Q: A phenylalanine on a strand of the target lies under one of this minibinder's helices. The target is a phage N-6-adenine-methyltransferase from Enterobacterales.

Target sequence: MSDFGGSNTPKELKDLWQTPLPLFKALDLEFKFTLDAAASAQNTLCAHYLTEQDNALECDWVSHGAIFCNPPYSNITPWVEKAAIECQKQLQPVVMLVPSDTSVRWFKLALKTVDEVRFITGGRISFIPAERKIKGKSNTKGSMLLIWRPFVTSPRLLTTVDKNYLFNIGNEQMRKIA

Starting binder: DRDDYLIIRTENGSVVVRGVRELVERYPDPDDFAEALLELILKELRANPAISGDAEAFLDELLRIVRENKAARARR

Predicted starting complex, target first:
Amino acid sequence: MSDFGGSNTPKELKDLWQTPLPLFKALDLEFKFTLDAAASAQNTLCAHYLTEQDNALECDWVSHGAIFCNPPYSNITPWVEKAAIECQKQLQPVVMLVPSDTSVRWFKLALKTVDEVRFITGGRISFIPAERKIKGKSNTKGSMLLIWRPFVTSPRLLTTVDKNYLFNIGNEQMRKIA
Amino acid sequence: DRDDYLIIRTENGSVVVRGVRELVERYPDPDDFAEALLELILKELRANPAISGDAEAFLDELLRIVRENKAARARR
């Protein structure tokens, strides 16, 4: 499942540091995810998922639909590299939920391959930073989506979407009896 | 040259931002790159206020954070 710390003592699954369900449901309405590439069995948001034990960075992200990824934040760079490869290999969109931090190496790297960067505005999502060596300083950051799409030749997009809008949509989806 | 530009899309329309390849080449340091990129984007959004919407305020705050982080790192 989603983690906010790259600590040497992995947190128990009861910590609930996963993607908020309304946010996932809102994105799922748009993308219709079939694989959760960085999950746990207890906290996955898809019927099909990969865990750290599956060694997701070293295996294929076989999927018949869009792929969701909320990677460990302690080391995002290899996940950005893997997502770009898997988008082209699987011919499916990959949507990665990351901190909206533009001053890091993985963001500059992501810009070379993504189709869209979508900033989530209107408030910060309370994630614990992966970097623990800054004592007493917590950079509460917003979130953004890195989106890879196959078969796109148009210029890369920078977009925004309001957090409350997404949560409202997601909450409505959770209330529906299909 | 798809690598040289971005399309900024808001609820009100789109603007084209050019010169991205030069920034990637000129600024190997991620902090410097982020600052230059955000300044370039904000310049275009400010030139097109009918399109910018809430994106301008959000990106301006992000730029402020980048500058604060750069200043903090320079003191260490």

How do the two fit together?

A: That residue is the target's F119, covered by F58, L59 and L62 of binder helix 3. The binder's first strand pairs with the target backbone at R156 and L158, while helix 2 lies against the stretch from T102 to L111. The binder has 76 residues, so any residue numbered 100 or higher is the target's. All structures and effects on binding here are a prediction model's guesses, presumably sensible but not measured.

Q: What does L6V+I8V do in the first strand?

A: It scores below the starting design, which remains the current lead. V6 keeps the contact with R156 and adds L158, and V8 still meets L158, but binder R2 loses its salt bridge to D115. The shorter side chains may fill the space less well, though neither edit can be blamed individually.

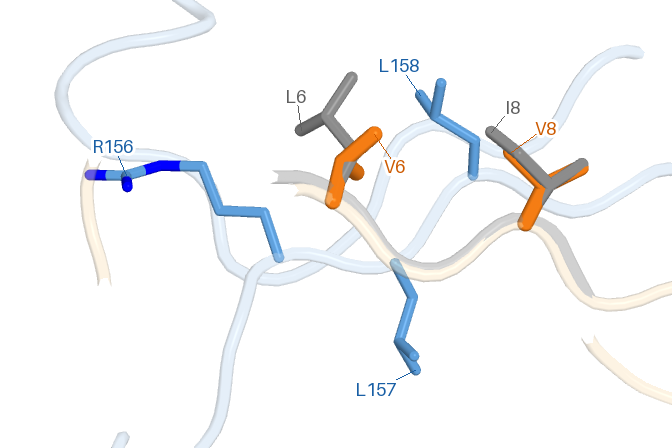
Binder edits L6V+I8V beside target R156, L157 and L158, with old side chains gray, new ones orange and target residues blue. Each close-up shows one of several predicted models, with close polar atoms joined by dashes; the text follows the consensus of the predictions, so the two can differ.

Q: How about D3Y+I7F?

A: The predicted effect is strongly negative. In the current lead, loop residue D3 forms a salt bridge with R156, and I7 rests against P155 and L157 while making the strand's backbone hydrogen bonds to R156 and L158. The variant cannot be placed reliably, so lost charge and added bulk are only possible explanations.

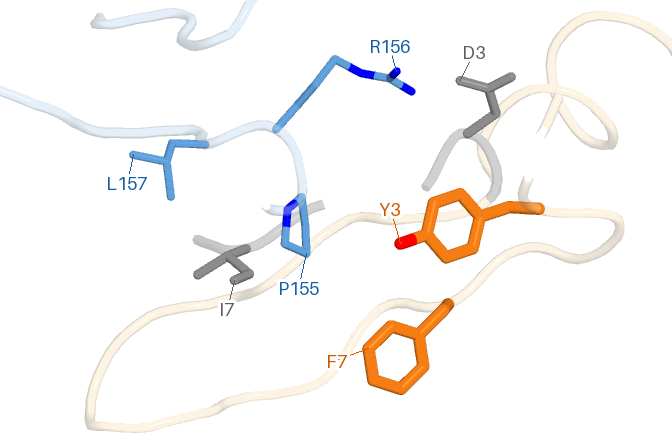
D3Y+I7F, with the variant overlaid on the earlier pose near target P155, R156 and L157.

Q: And I8K by itself?

A: That scores far below the current lead. I8 packs against L158, whereas lysine hardly reaches it. Binder L6 gains a contact with L157, but R9 loses its own, and the salt bridge from D3 to R156 goes too. A charged side chain is probably a poor partner for this nonpolar part of the target strand.

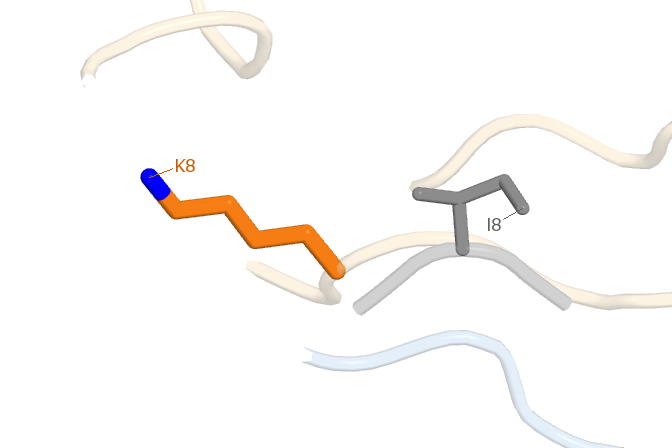
I8K, with the earlier binder superimposed on the variant's pose.

Q: What happens with L6Q+F58T?

A: It has a large negative predicted effect. Q6 keeps R156, adds L158 and hydrogen-bonds to the backbone of L157. On helix 3, F58 touches both F119 and T121, but threonine retains only T121. Losing the aromatic contact is a plausible cost, as is putting a polar group beside L158, and this variant cannot separate them.

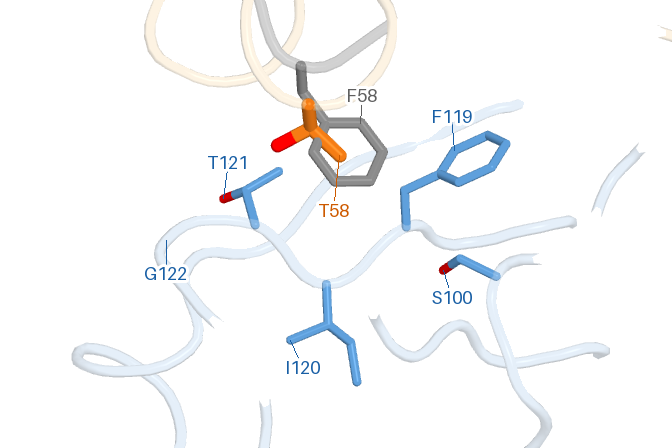
F58T among target S100, F119, I120 and T121.

Q: What about F58Y?

A: This variant scores above the starting design and becomes the current lead. Tyrosine preserves the contacts with F119 and T121, extends them to S100 and I120, and hydrogen-bonds to S100 and the backbone of S143. Binder L62 loses touch with F119. The likely advantage is that the ring still covers the nonpolar surface while its new hydroxyl finds polar partners at the edge.

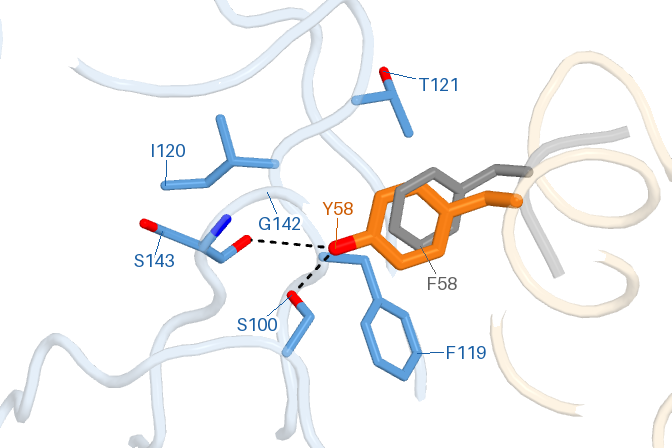
F58Y with target S100, F119, I120, T121 and S143.

Q: With Y58 in place, what does I7K+F33Q do?

A: It scores far below the current lead. K7 maintains the backbone pairing and the L157 contact but lets go of P155. On helix 2, F33 lies against K108 and L111; glutamine stays with K108 and hydrogen-bonds to it, but loses L111. The backbone of binder Y27 also loses its bond to K108. Both edits give up hydrophobic packing, which the new polar contact apparently cannot replace.

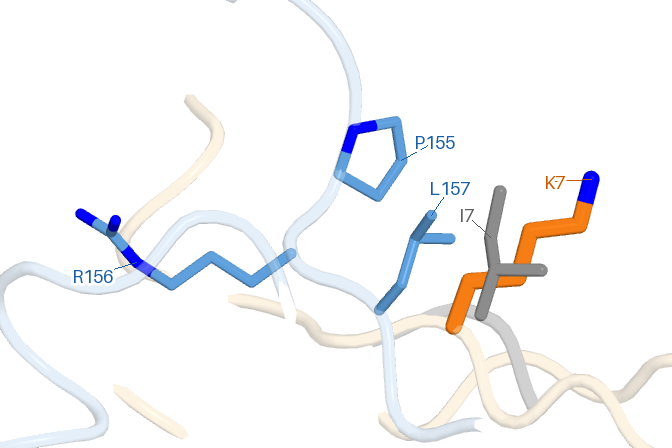
I7K alongside target P155, R156 and L157.

Q: How does P28D+I65Q fare?

A: The predicted effect is positive, and both edits join Y58 in the current lead. In the loop before helix 2, P28 has a backbone hydrogen bond to K108, while D28 only grazes that residue. On helix 3, position 65 trades a faint contact with T140 for one with K141. These contacts do not explain the gain. Elsewhere, L62 regains F119 and P30 meets S103, while L6 and I41 lose L158, so the binder may be settling a little differently.

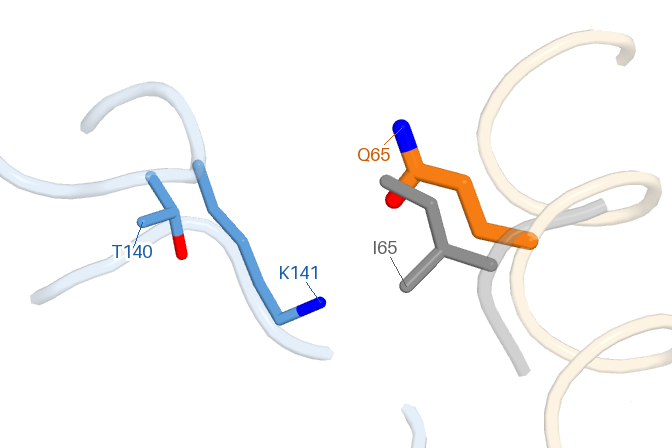
I65Q near target T140 and K141.

Q: What comes of V24Q+A34F?

A: It scores above the current lead and takes its place. On helix 1, Q24 keeps valine's backbone hydrogen bond to K108, adds bonds to that residue's side chain and backbone, and touches K112. On helix 2, A34 lies by T102 and S103, whereas phenylalanine reaches the nonpolar V104 and F107. Binder D29 and D31 also gain salt bridges to R105. Polar bonding and hydrophobic cover could both help, and neither edit can take sole credit.

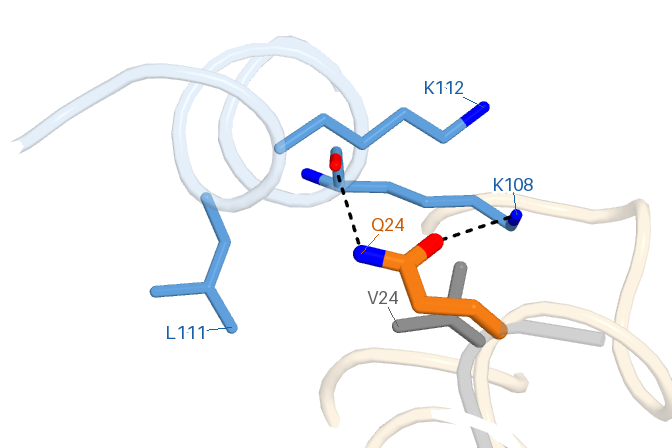
V24Q beside target K108, L111 and K112.

Q: On that design, what does L6E+R9I do?

A: The predicted effect is large and negative. In the current lead, L6 nestles among L111, R156 and L158, and R9 lies against L157 while pairing with the backbone of L158. Neither replacement holds a consistent contact, and the binder adopts a different pose. Burying glutamate between leucines would plausibly be costly, although R9I may contribute too.

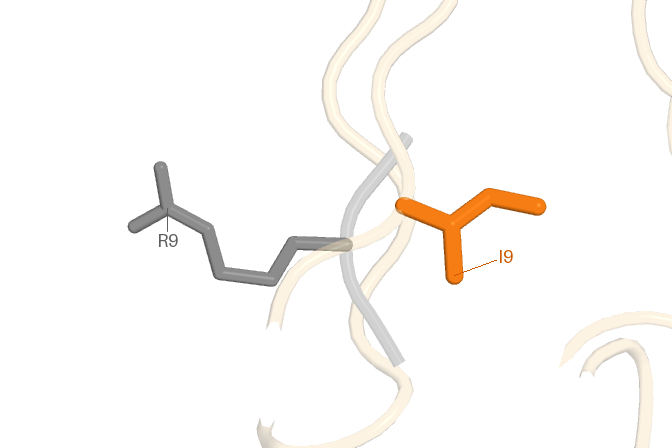
R9I, with the earlier binder overlaid on the variant's pose.

Q: And R9S+D54S?

A: That variant scores far below the current lead. S9 pairs with the backbone of T160 as well as L158, and touches T159 in place of L157. On helix 3, S54 gives up the T121 contact, though it also removes a negative charge near D162. The salt bridge from D3 to R156 and the bond from the Q24 backbone to K108 disappear. These scattered losses may outweigh the longer strand pairing.

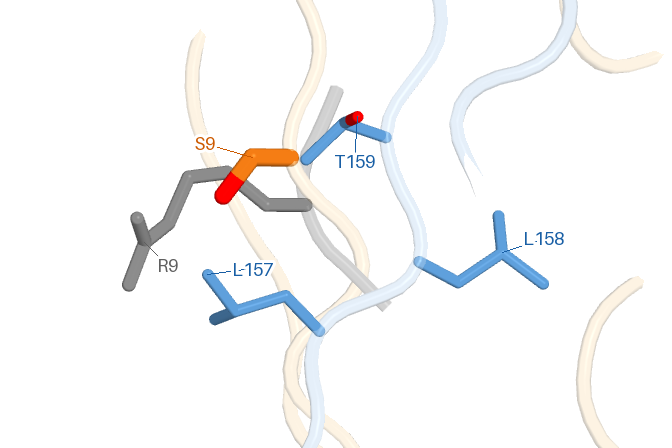
R9S next to target L157, L158 and T159.

Q: What is the result of I7R+L59F?

A: The predicted effect is strongly negative. R7 retains neither isoleucine's packing with P155 and L157 nor its backbone pairing. F59, on helix 3, still meets F119 and adds T160. The pose shifts, with binder S14 and V15 bonding to T160 while R2 loses D115 and S154. As with I7K, a long charged side chain may suit this nonpolar spot poorly, but both variants carry a second edit.

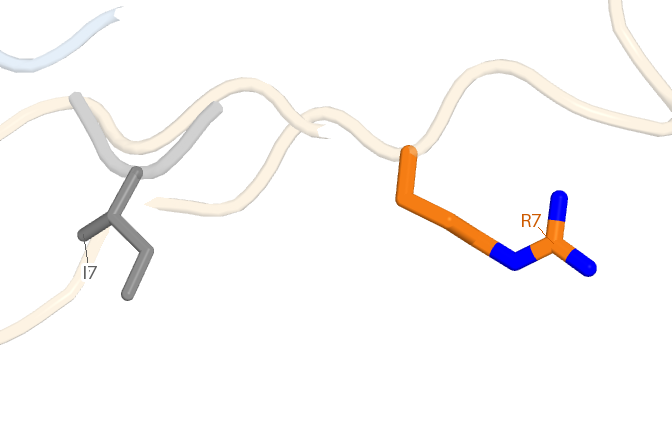
I7R, with the earlier binder placed on the variant's pose.

Q: What does T10N change?

A: The predicted effect is about neutral, so the current lead keeps T10. This strand residue only brushes T160, and asparagine has no lasting target contact. Binder D54 gains a hydrogen bond to T121 while R9 loses L157. Position 10 seems to contribute little to the interface.

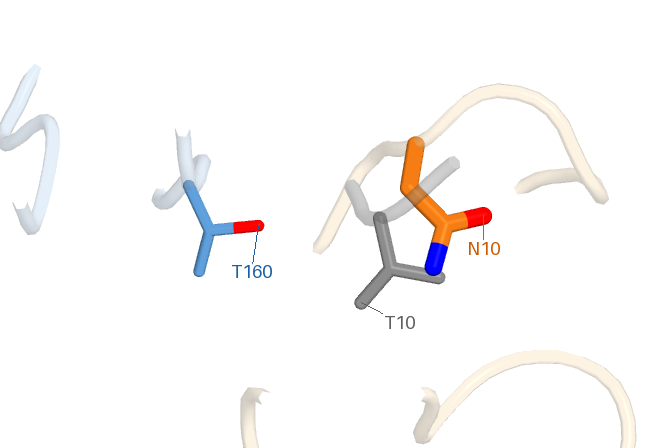
T10N near target T160.

Q: How does I8Y+R9T compare?

A: It scores far below the current lead. The packing of I8 with L158 is gone, as are the side-chain and backbone contacts of R9, and the binder sits in a different pose. Tyrosine may be too bulky for position 8, though its effect cannot be separated from that of R9T.

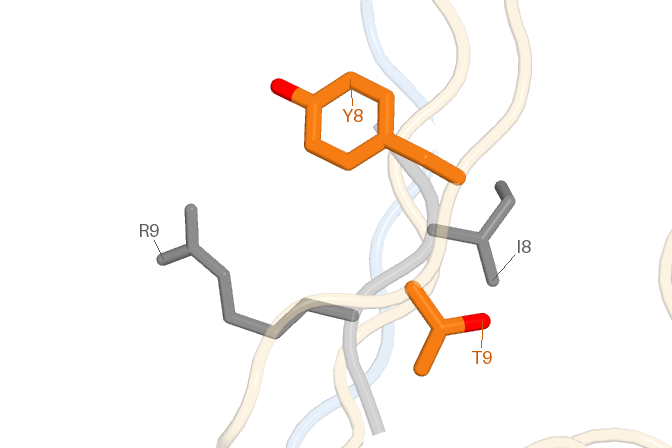
I8Y+R9T, with the earlier binder superimposed on the variant's pose.

Q: What about Q65M on helix 3?

A: It scores about level with the current lead and is not carried forward. Glutamine and methionine both rest against D101. They are similar in length but differ in polarity, which suggests that this contact does not depend on the amide.

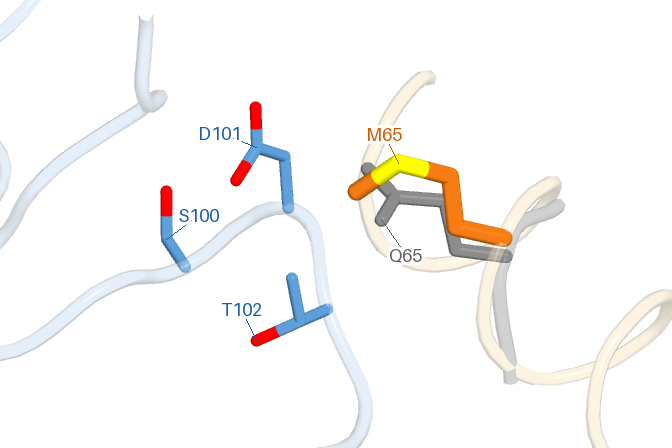
Q65M beside target S100, D101 and T102.

Q: What happens with F34Y+D54Y?

A: The predicted effect is roughly neutral, and the current lead stays. The pose shifts, however. Position 34 leaves V104 and F107 for S100, F119 and T121, hydrogen-bonding to S100 and the backbones of I120 and S143. Y54 loses the T121 contact and just skims R156. Meanwhile Y58 loses its bond to S100, Q24 loses a bond to K108, and I8 leaves L158. Y34 appears to take over much of the role of Y58, with gains and losses perhaps cancelling.

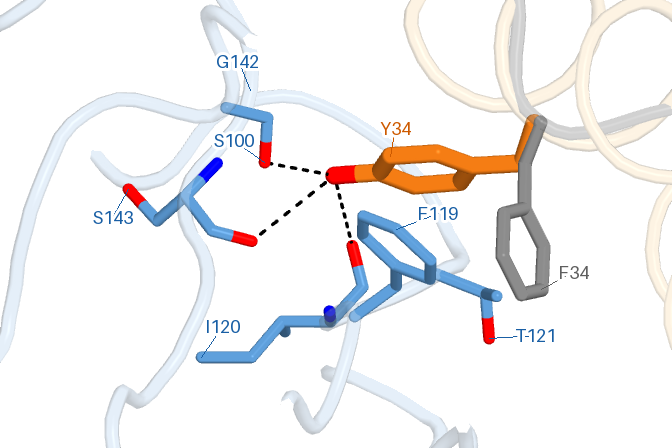
F34Y, with the earlier binder overlaid on the variant's pose, near target S100, F119, I120, T121 and S143.

Q: And D54T+L59F?

A: This one scores below the current lead. T54 no longer holds T121, and F59 touches F119 just as leucine does. The salt bridges from D29 and D31 to R105 are lost, along with the bond from Y58 to the S143 backbone. Either edit could be nudging helix 3 and disturbing contacts farther away.

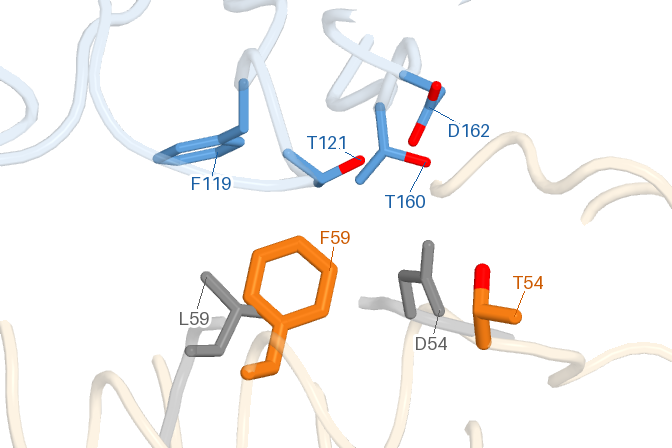
D54T+L59F with target F119, T121, T160 and D162.

Q: What does R9W+Y58R do?

A: Its predicted effect is strongly negative. It replaces both the strand arginine that lies against L157 and the tyrosine that covers F119 and T121 while bonding to S100 and S143. No dependable pose emerges, so there are no new contacts to interpret. Losing the ring at 58 is a reasonable suspect, but tryptophan could also crowd the strand.

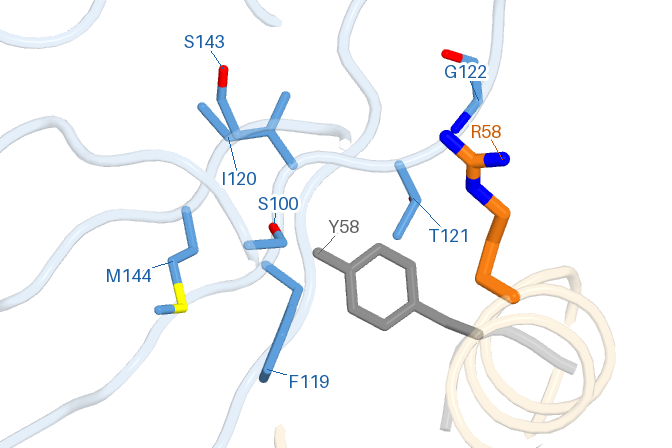
Y58R with target S100, F119, T121, S143 and M144.

Q: Which design comes out best overall?

A: The one carrying V24Q+P28D+A34F+F58Y+I65Q. It scores far above the starting design, and its interface is predicted with confidence.

Final binder: DRDDYLIIRTENGSVVVRGVRELQERYDDPDDFFEALLELILKELRANPAISGDAEAYLDELLRQVRENKAARARR

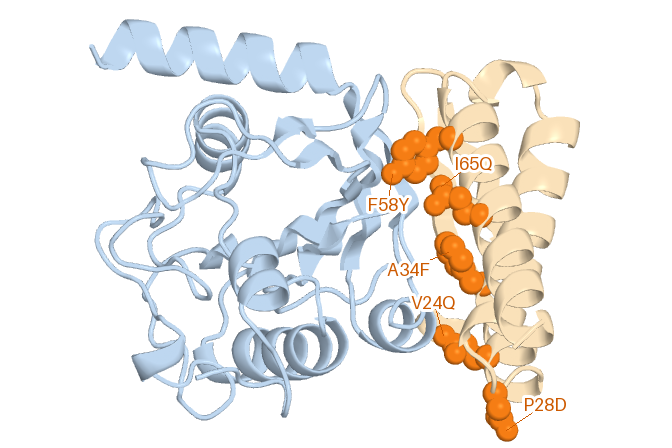
The whole final complex, with the target pale blue, the binder pale orange and side chains that differ from the start as orange spheres.

Q: So what does this target want from a binder?

A: The predictions favor a strand paired with the target backbone at R156 and L158, with aliphatic L6, I7 and I8 covering the nonpolar surface around P155, L157 and L158. They favor keeping R9 too, although it is never changed alone. Just before the strand, binder R2 and D3 offer complementary charges to D115 and R156.

At the target's F119, they favor an aromatic ring with a hydroxyl that can reach S100 and S143. Binder Y58 supplies this, flanked by L59 and L62, and is the only gain traced to a single edit. Along the target's V104 to K112 stretch, the favored combination is hydrogen-bonding Q24 and aromatic F34, with F33 against L111 and acidic D29 and D31 facing R105. D28 and Q65 help as a pair, for unclear reasons.

Positions 10 and 65 each tolerate a replacement of similar size. The predictions argue against lysine at 8 and, less directly because the edits come in pairs, against charged, polar, shorter or bulkier replacements across positions 6 to 8, phenylalanine at 59, and removing the rings at 33 or 58.